# Tuning a nanobody against a Mesorhizobium amidohydrolase

The starting design is a nanobody set against a largely helical face of an amidohydrolase from Mesorhizobium sp. 113-1-2. All structures and outcomes here are predicted by computation, and none is measured.

Target sequence: MKKLTSREDTSDILSNKGKLLPDLEALYKDIHAHPELSMQETRTAGIAADRLNDAGYEVTAGVGKTGVVGLLRNGKGPTVMLRADMDALPIAENTGLAYSSKVTATDPEGKTVPVGHMCGHDMHVAWLVGAATLFSKTRKDWKRTLMAVFQPGEETAQGAQAMIDDGLLERFPTPDVVLGQYVMVGPSGTVAGSAGPITSAADKKK

Starting nanobody, numbered sequentially: QVQLQESGGGLVQAGGSLRLSCAASGSISSIKSMGWYRQAPGKQREFVAISFKYTPLYAGSVKGRFTISRDNAKNTVYLQMNSLEPEDTAVYYCNVRPDYRDYWGQGTQVTVSA

Computed backbone of the complex, before any changes:
């Protein structure tokens, strides 16, 4: 059994992306035009669950309210989690795009607010759907368990805890590796000295 | 162009049942999901249920009492509403999104008396 580490194996998986790309672009635009606030992501979650089901994953929806977990067990090897966040921000979109959001929603305090995908979560959902689909179409080229996770409520820090409270750690395999995509923000024009710091670190996450 | 026609509303006593229907016509070949929303007097339109190809989703307030189902041959979505409460009184709207547009029906009134 080979791991997916050779250049040829990687190329075979990636060569299938060209057939999927127009479908994923349409998916991205659809999600962009229909953004949903944290913990209200019912439409995005349902679309993700359908796409994982179509790709042959074992799908569990409604984890921690709107979270979605898909498992594809493809032989021996580590369990790899791929994660994407689903929520949008209470911000009006002023981009002028043909698929720009005109959506409003009721926030937890009962106020009507505009909603827009301004942090790229719509793109991350489309990419995870794409990656999950490609891996399903190329099962002969790799071995392991893939765990696709669509997480609610990242912007409010509610979603991860809600999924844990609903048994994420007990109901599904423990991942050996977690992969996610994050937007890194740095000040434009900043000369970074040493700034790093201090952070100490991951254990200060709140 | 998509046209939506809701039906099945009416007056019912608390504890009763109704079944709503929404038939879609026109340029409907790409409809992937069909859903129900409702609006009570003086309130915002709120999500009730949405049917996808595989997994429907429900608002917490209706889960266990309402069931959404779909007849793809007729392009019709149904909402079976059981154990109705006065708080379910609202105009119920059908929604579909066959592309990047929302299409809404004209609504059907549901009134639940005590």
């Amino acid at each position: 059994m080979k791991k997916l580490t050779s250049r040829e194996d990687t190329s075979d998986i990636l060569s299938n992306k060209g057939k999927l790309l127009p479908d994923l672009e349409a998916l991205y635009k659809d999600i962009h035009a229909h953004p949903e606030l944290s913990m209200q992501e019912t439409r995005t979650a349902g679309i993700a669950a359908d796409r994982l089901n179509d790709a042959g994953y074992e799908v569990t929806a409604g984890v921690g309210k709107t979270g979605v977990v898909g498992l594809l067990r493809n032989g021996k090897g580590p369990t790899v989690m791929l994660r994407a966040d689903m929520d949008a921000l209470p911000i009006a979109e002023n981009t002028g795009l043909a698929y720009s959001s005109k959506v409003t929603a009721t926030d937890p305090e009962g106020k009507t607010v505009p909603v827009g995908h301004m942090c790229g979560h719509d793109m991350h959902v489309a990419w995870l759907v794409g990656a999950a689909t490609l891996f399903s179409k190329t099962r002969k080229d790799w071995k392991r368990t893939l765990m696709a996770v669509f997480q609610p409520g990242e912007e409010t820090a509610q979603g991860a805890q809600a999924m844990i409270d609903d048994g994420l750690l007990e109901r599904f395999p423990t991942p050996d590796v977690v992969l996610g995509q994050y937007v890194m923000v740095g000040p434009s024009g900043t000369v970074a000295g040493s700034a790093g710091p201090i952070t100490s670190a991951a254990d200060k996450k709140k | 162009q998509v046209q939506l026609q809701e039906s099945g509303g009416g007056l019912v006593q608390a504890g009763g049942s109704l079944r709503l229907s929404c038939a879609a016509s026109g340029s409907i070949s790409s409809i992937k999901s069909m859903g129900w929303y409702r609006q009570a007097p003086g309130k915002q339109r709120e999500f009730v249920a949405i049917s996808f190809k595989y997994t429907p989703l429900y608002a917490g307030s209706v889960k266990g009492r309402f069931t959404i189902s779909r007849d793809n041959a007729k392009n019709t979505v149904y909402l079976q509403m059981n154990s109705l409460e006065p708080e379910d009184t609202a105009v119920y709207y059908c929604n579909v999104r066959p592309d990047y547009r929302d299409y809404w029906g004209q609504g059907t009134q549901v009134t639940v008396s005590a």

In the binder's CDR2, F52 lies across target R43, G46, I47 and D50. K53 and Y54 make backbone hydrogen bonds to target D50, and K53 forms a salt bridge with target D54. Binder L57 and framework F47 rest on target T42. In CDR3, R97 sits against target R43, Y100 covers target K29 and D30, and D102 hydrogen-bonds to target H34.

Each step mutates the template, meaning the best design so far.

## Step 1: Y100A

Problem: What does trimming binder Y100 to alanine do?

Solution: Predicted binding is weaker, so the template stays. The variant has no reliable placement, but alanine presumably cannot replace the ring's packing against target K29 and D30.

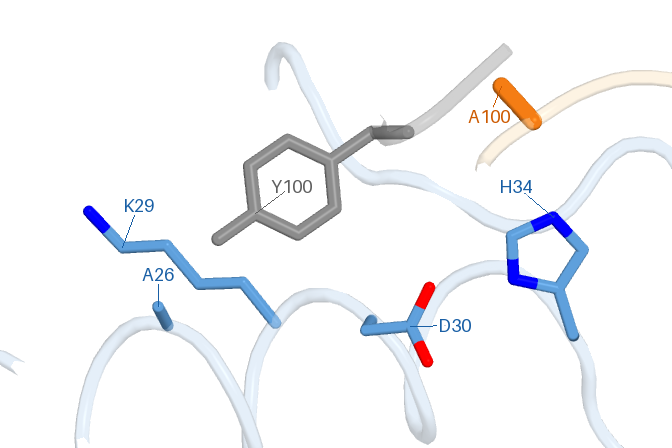
Y100A near target K29 and D30, with the old side chain gray, the new one orange and target residues blue. In every panel, a dashed line is a polar contact in that particular model; the text follows the consensus of the predictions, so the two can differ.

## Step 2: F52M and D102G

Problem: How do binder mutations F52M and D102G fare together?

Solution: The pair ranks worse and is dropped. It removes both the ring over target G46 and I47 and the side chain bonding to target H34. The resulting pose is uncertain, and either loss could be responsible.

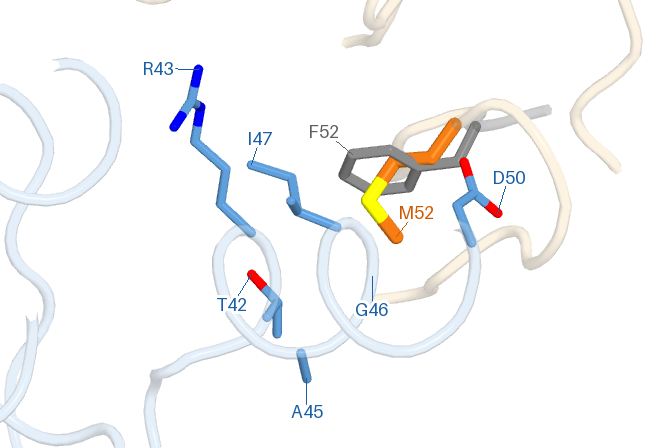
F52M, overlaid on the template's pose, with target R43, G46, I47 and D50.

## Step 3: D102F

Problem: What if binder D102 becomes phenylalanine?

Solution: This is expected to hurt and is not kept. No dependable pose emerges, though phenylalanine cannot supply aspartate's hydrogen bond to target H34, a plausible cost.

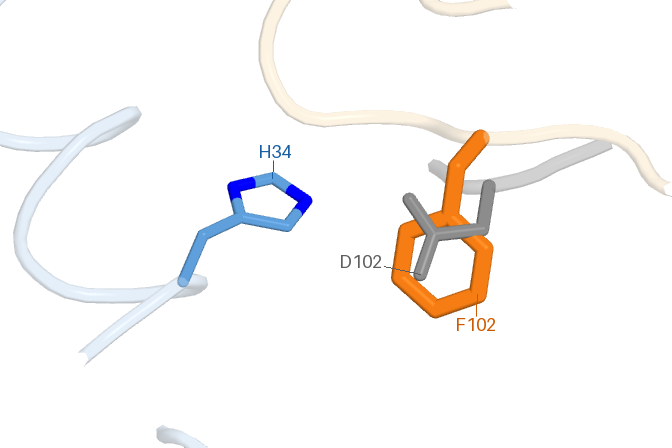
D102F, overlaid on the template's pose, beside target H34.

## Step 4: T55S and D99E

Problem: What follows from T55S in CDR2 and D99E in CDR3?

Solution: The variant ranks worse, leaving the template unchanged. T55 only grazes target D50, N53 and A61, as D99 does target D30 and H34. These faint contacts do not explain the result, and the new pose is unresolved.

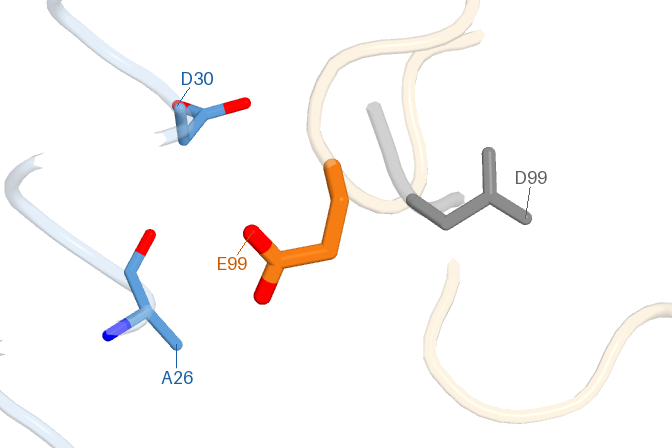
D99E, overlaid on the template's pose, near target A26 and D30.

## Step 5: F52R and R97S

Problem: How does the binder respond to F52R combined with R97S?

Solution: Predicted binding is much stronger, and both mutations enter the template. R52 keeps the ring's packing on target G46, I47 and D50, adding a salt bridge to D50 and a hydrogen bond to the G46 backbone. S97 only brushes target R43, where R97 held a like charge close by, so repulsion is probably relieved. The gain survives losing K53's backbone bond to target D50 and L57's packing on target T42. This step cannot divide the credit between the mutations.

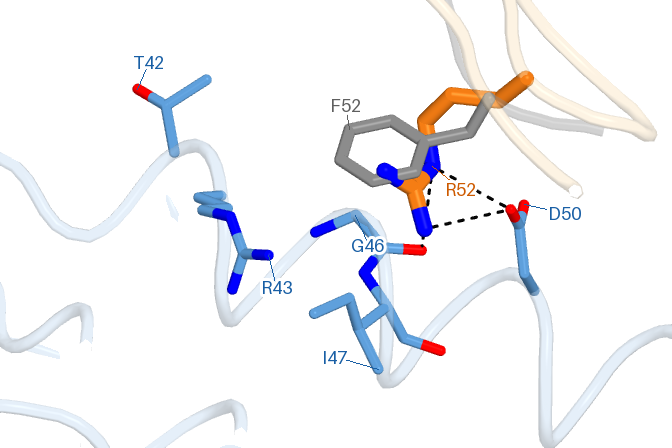
F52R among target R43, G46, I47 and D50.

## Step 6: L57F

Problem: What does phenylalanine do in place of CDR2's L57?

Solution: The modelled interface improves, and F57 is carried forward. Leucine hardly reaches target T42 and G46, whereas the larger ring settles on T42, probably restoring useful packing.

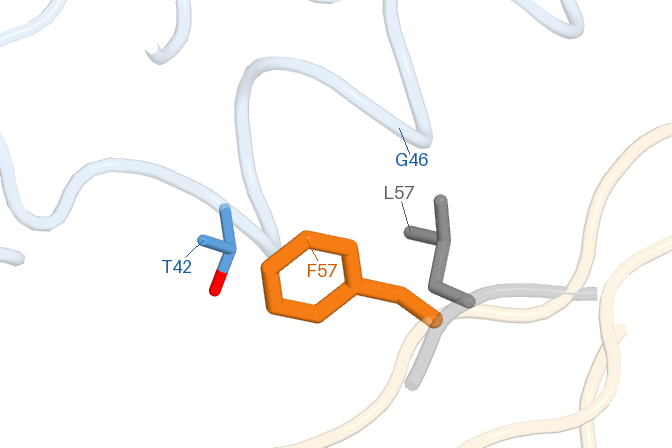
L57F beside target T42 and G46.

## Step 7: S97F and D102G

Problem: What happens when CDR3 takes both S97F and D102G?

Solution: The design ranks far worse and is discarded. Glycine cannot keep D102's hydrogen bond and packing with target H34, and phenylalanine may crowd the space by target D30, H34 and R43. Without a trustworthy pose, both explanations are tentative.

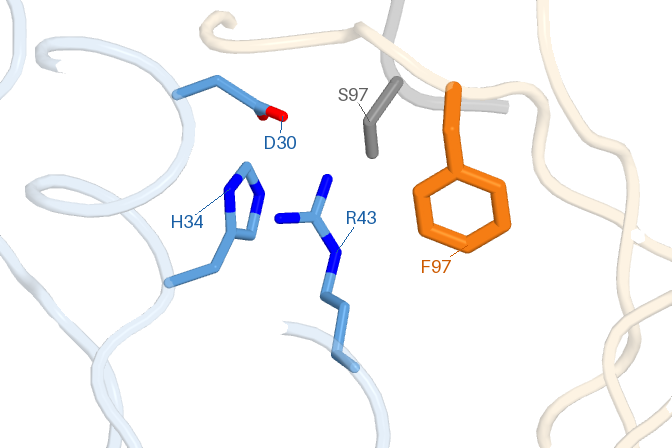
S97F, overlaid on the template's pose, with target D30, H34 and R43.

## Step 8: D99F

Problem: How does swapping binder D99 for phenylalanine turn out?

Solution: It is predicted to be very harmful, so D99 stays. Aspartate skims target D30 and H34, while the ring lies on target A26, and binder F57 gains packing on target A45. Added contacts do not explain the loss; perhaps aspartate supports the loop's shape.

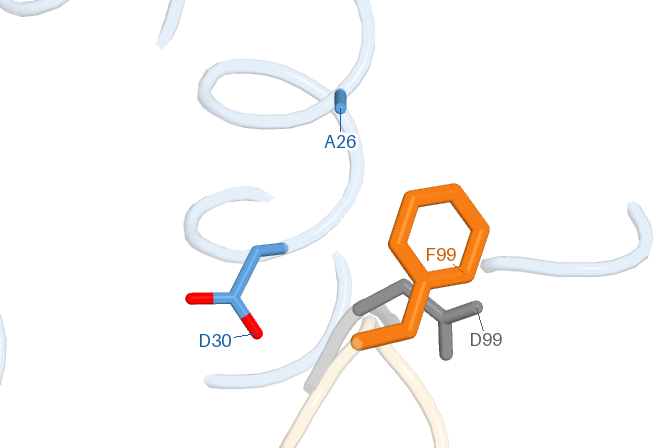
D99F near target A26 and D30.

## Step 9: R52T

Problem: What is the effect of shortening binder R52 to threonine?

Solution: Predicted binding is much weaker, and the template stands. Threonine touches target D50 but gives up the salt bridge and the packing on target G46 and I47. It seems too short to cover this patch, even though binder K53 regains its backbone bond to target D50.

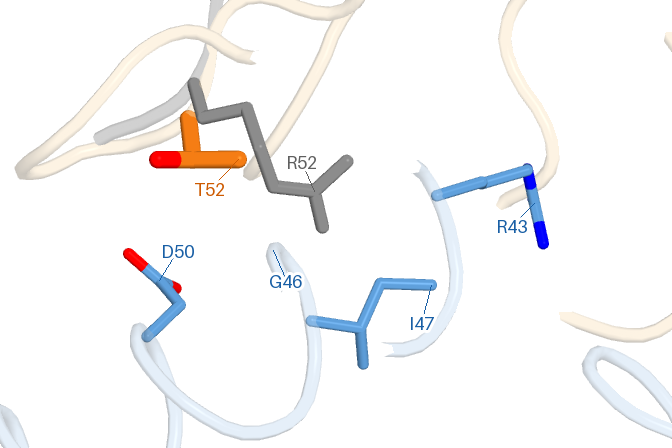
R52T facing target G46, I47 and D50.

## Step 10: R52F

Problem: What if binder position 52 returns to phenylalanine?

Solution: This ranks better and becomes the template. The salt bridge goes, but the ring spans target R43, G46, I47 and D50, and binder K53 and Y54 both regain backbone bonds to target D50. Broad packing apparently outweighs the charge pair. This hints that R97S drove the gain in step 5, although F57 has since changed the setting.

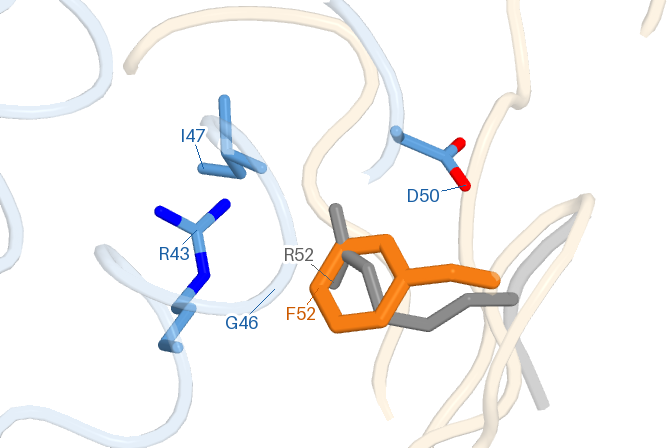
R52F against target R43, G46, I47 and D50.

## Step 11: F57L and S97Y

Problem: How does the binder fare with F57L alongside S97Y?

Solution: It ranks far worse, and neither mutation is kept. The ring now lying on target A45, G46 and A61 is removed, while bulk arrives near target D30, H34 and R43. The variant cannot be placed with confidence, and the two effects are not separated here.

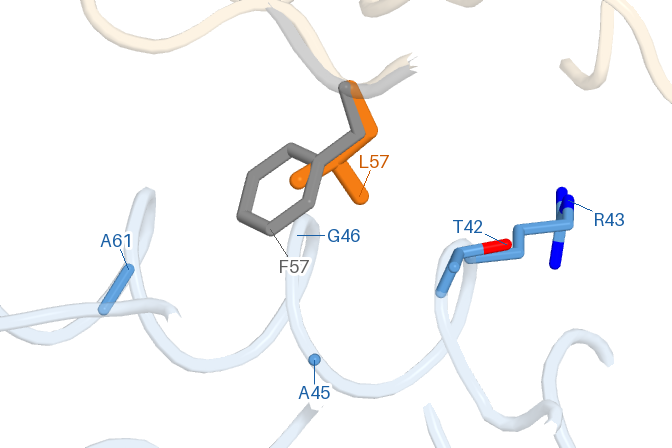
F57L, overlaid on the template's pose, near target A45, G46 and A61.

## Step 12: F52Y

Problem: What does adding a hydroxyl to binder F52 do?

Solution: The modelled interface deteriorates sharply, so F52 remains. Tyrosine covers the same target residues and adds a hydrogen bond to the backbone of target R43, so contacts alone do not account for the drop. Burying the hydroxyl may cost more than that bond repays.

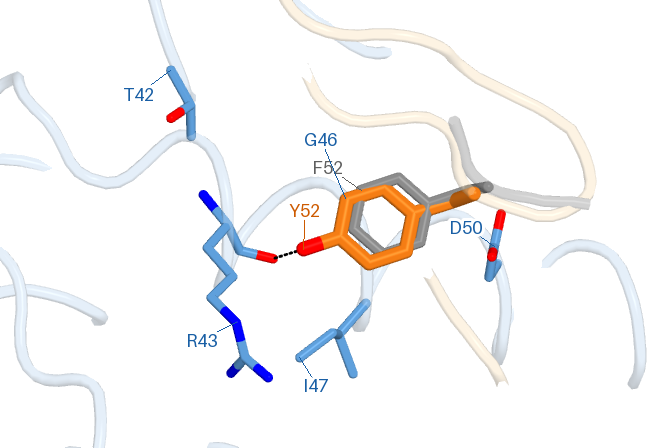
F52Y with target R43, G46, I47 and D50.

## Step 13: I50V and D99E

Problem: What comes of pairing I50V in CDR2 with D99E in CDR3?

Solution: The pair is expected to hurt and is set aside. V50 loses isoleucine's light touch on target R43, and E99, like aspartate, stays marginal. Binder S97 gains contacts with target H34 and R43, but Q44 loses its hydrogen bond to target T104 and D102 its packing on target H34. Those losses may dominate, though neither mutation is isolated.

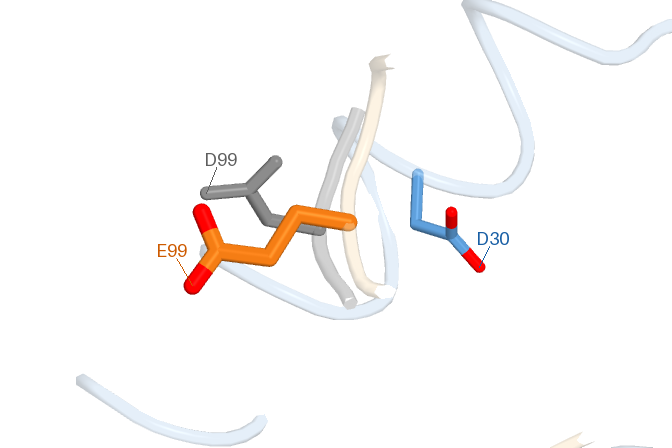
D99E beside target D30.

## Step 14: Y54K

Problem: How does lysine perform in place of binder Y54?

Solution: Predicted binding is far weaker, and Y54 is retained. Tyrosine lies along target D50, N53 and D54, hydrogen-bonding to both aspartates. Lysine yields no convincing pose despite these acidic neighbours, suggesting that charge cannot replace the ring's fit.

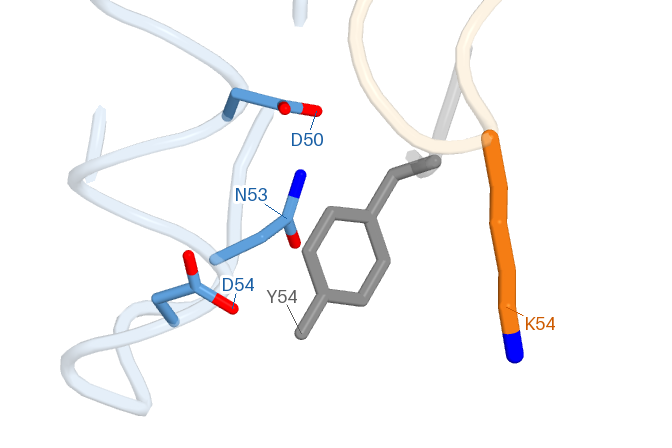
Y54K, overlaid on the template's pose, by target D50, N53 and D54.

## Step 15: S97Y

Problem: What does binder mutation S97Y do alone?

Solution: It is predicted to be strongly harmful and is rejected. Tyrosine presses on target D30, which serine scarcely meets, but binder Q44 loses packing on target T112, as does D102 on target H34. Bulk here probably shifts the binder, which could also explain steps 7 and 11.

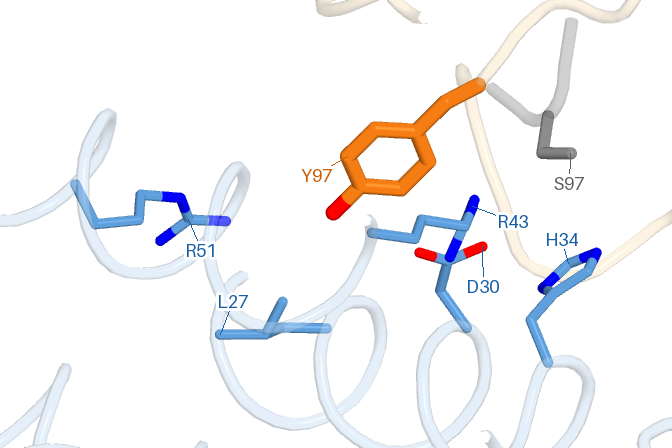
S97Y among target D30, H34 and R43.

## Step 16: F52L

Problem: What happens when binder F52 becomes leucine?

Solution: The variant ranks worse, and the template holds. Leucine keeps target G46, I47 and D50 but no longer packs against R43. Binder F57 picks up target A49, apparently too little to make up for the ring's reach.

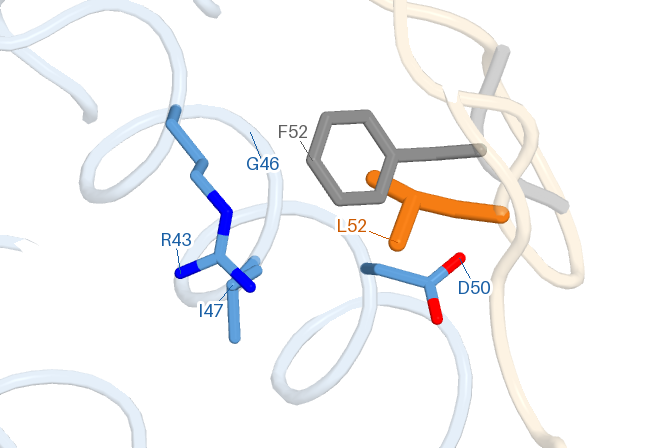
F52L near target R43, G46, I47 and D50.

## The final design

The best design is the template from step 10. It differs from the start by L57F and R97S and ranks far better, with moderate confidence in its predicted interface.

Final sequence: QVQLQESGGGLVQAGGSLRLSCAASGSISSIKSMGWYRQAPGKQREFVAISFKYTPFYAGSVKGRFTISRDNAKNTVYLQMNSLEPEDTAVYYCNVSPDYRDYWGQGTQVTVSA

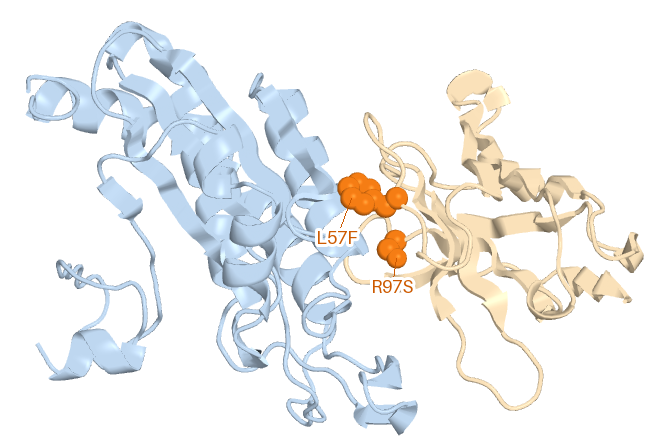
The final complex, with the target pale blue, the binder pale orange and the side chains of L57F and R97S as orange spheres.

## What this target wants

The predictions favor aromatic CDR2 side chains along the target helix from T42 to D54. Binder position 52 does best with phenylalanine: arginine and leucine rank lower, and threonine and tyrosine much lower. Y54 supplies packing and hydrogen bonds, K53 pairs with target D54, and phenylalanine outranks leucine at 57.

In CDR3, they favor a small, neutral serine at 97, tyrosine at 100, and aspartate at 99 and 102. In the final model, Y100 meets target K29, A98 and Y99, while D102 holds target H34. Framework F47 rests on target T42 and Q44 contacts target T104 and T112, although neither is tested by mutation.

The predictions argue against aromatic bulk at binder positions 97, 99 and 102, lysine at 54, and probably a positive charge at 97 beside target R43. They also disfavor gaining a local contact at the expense of packing elsewhere.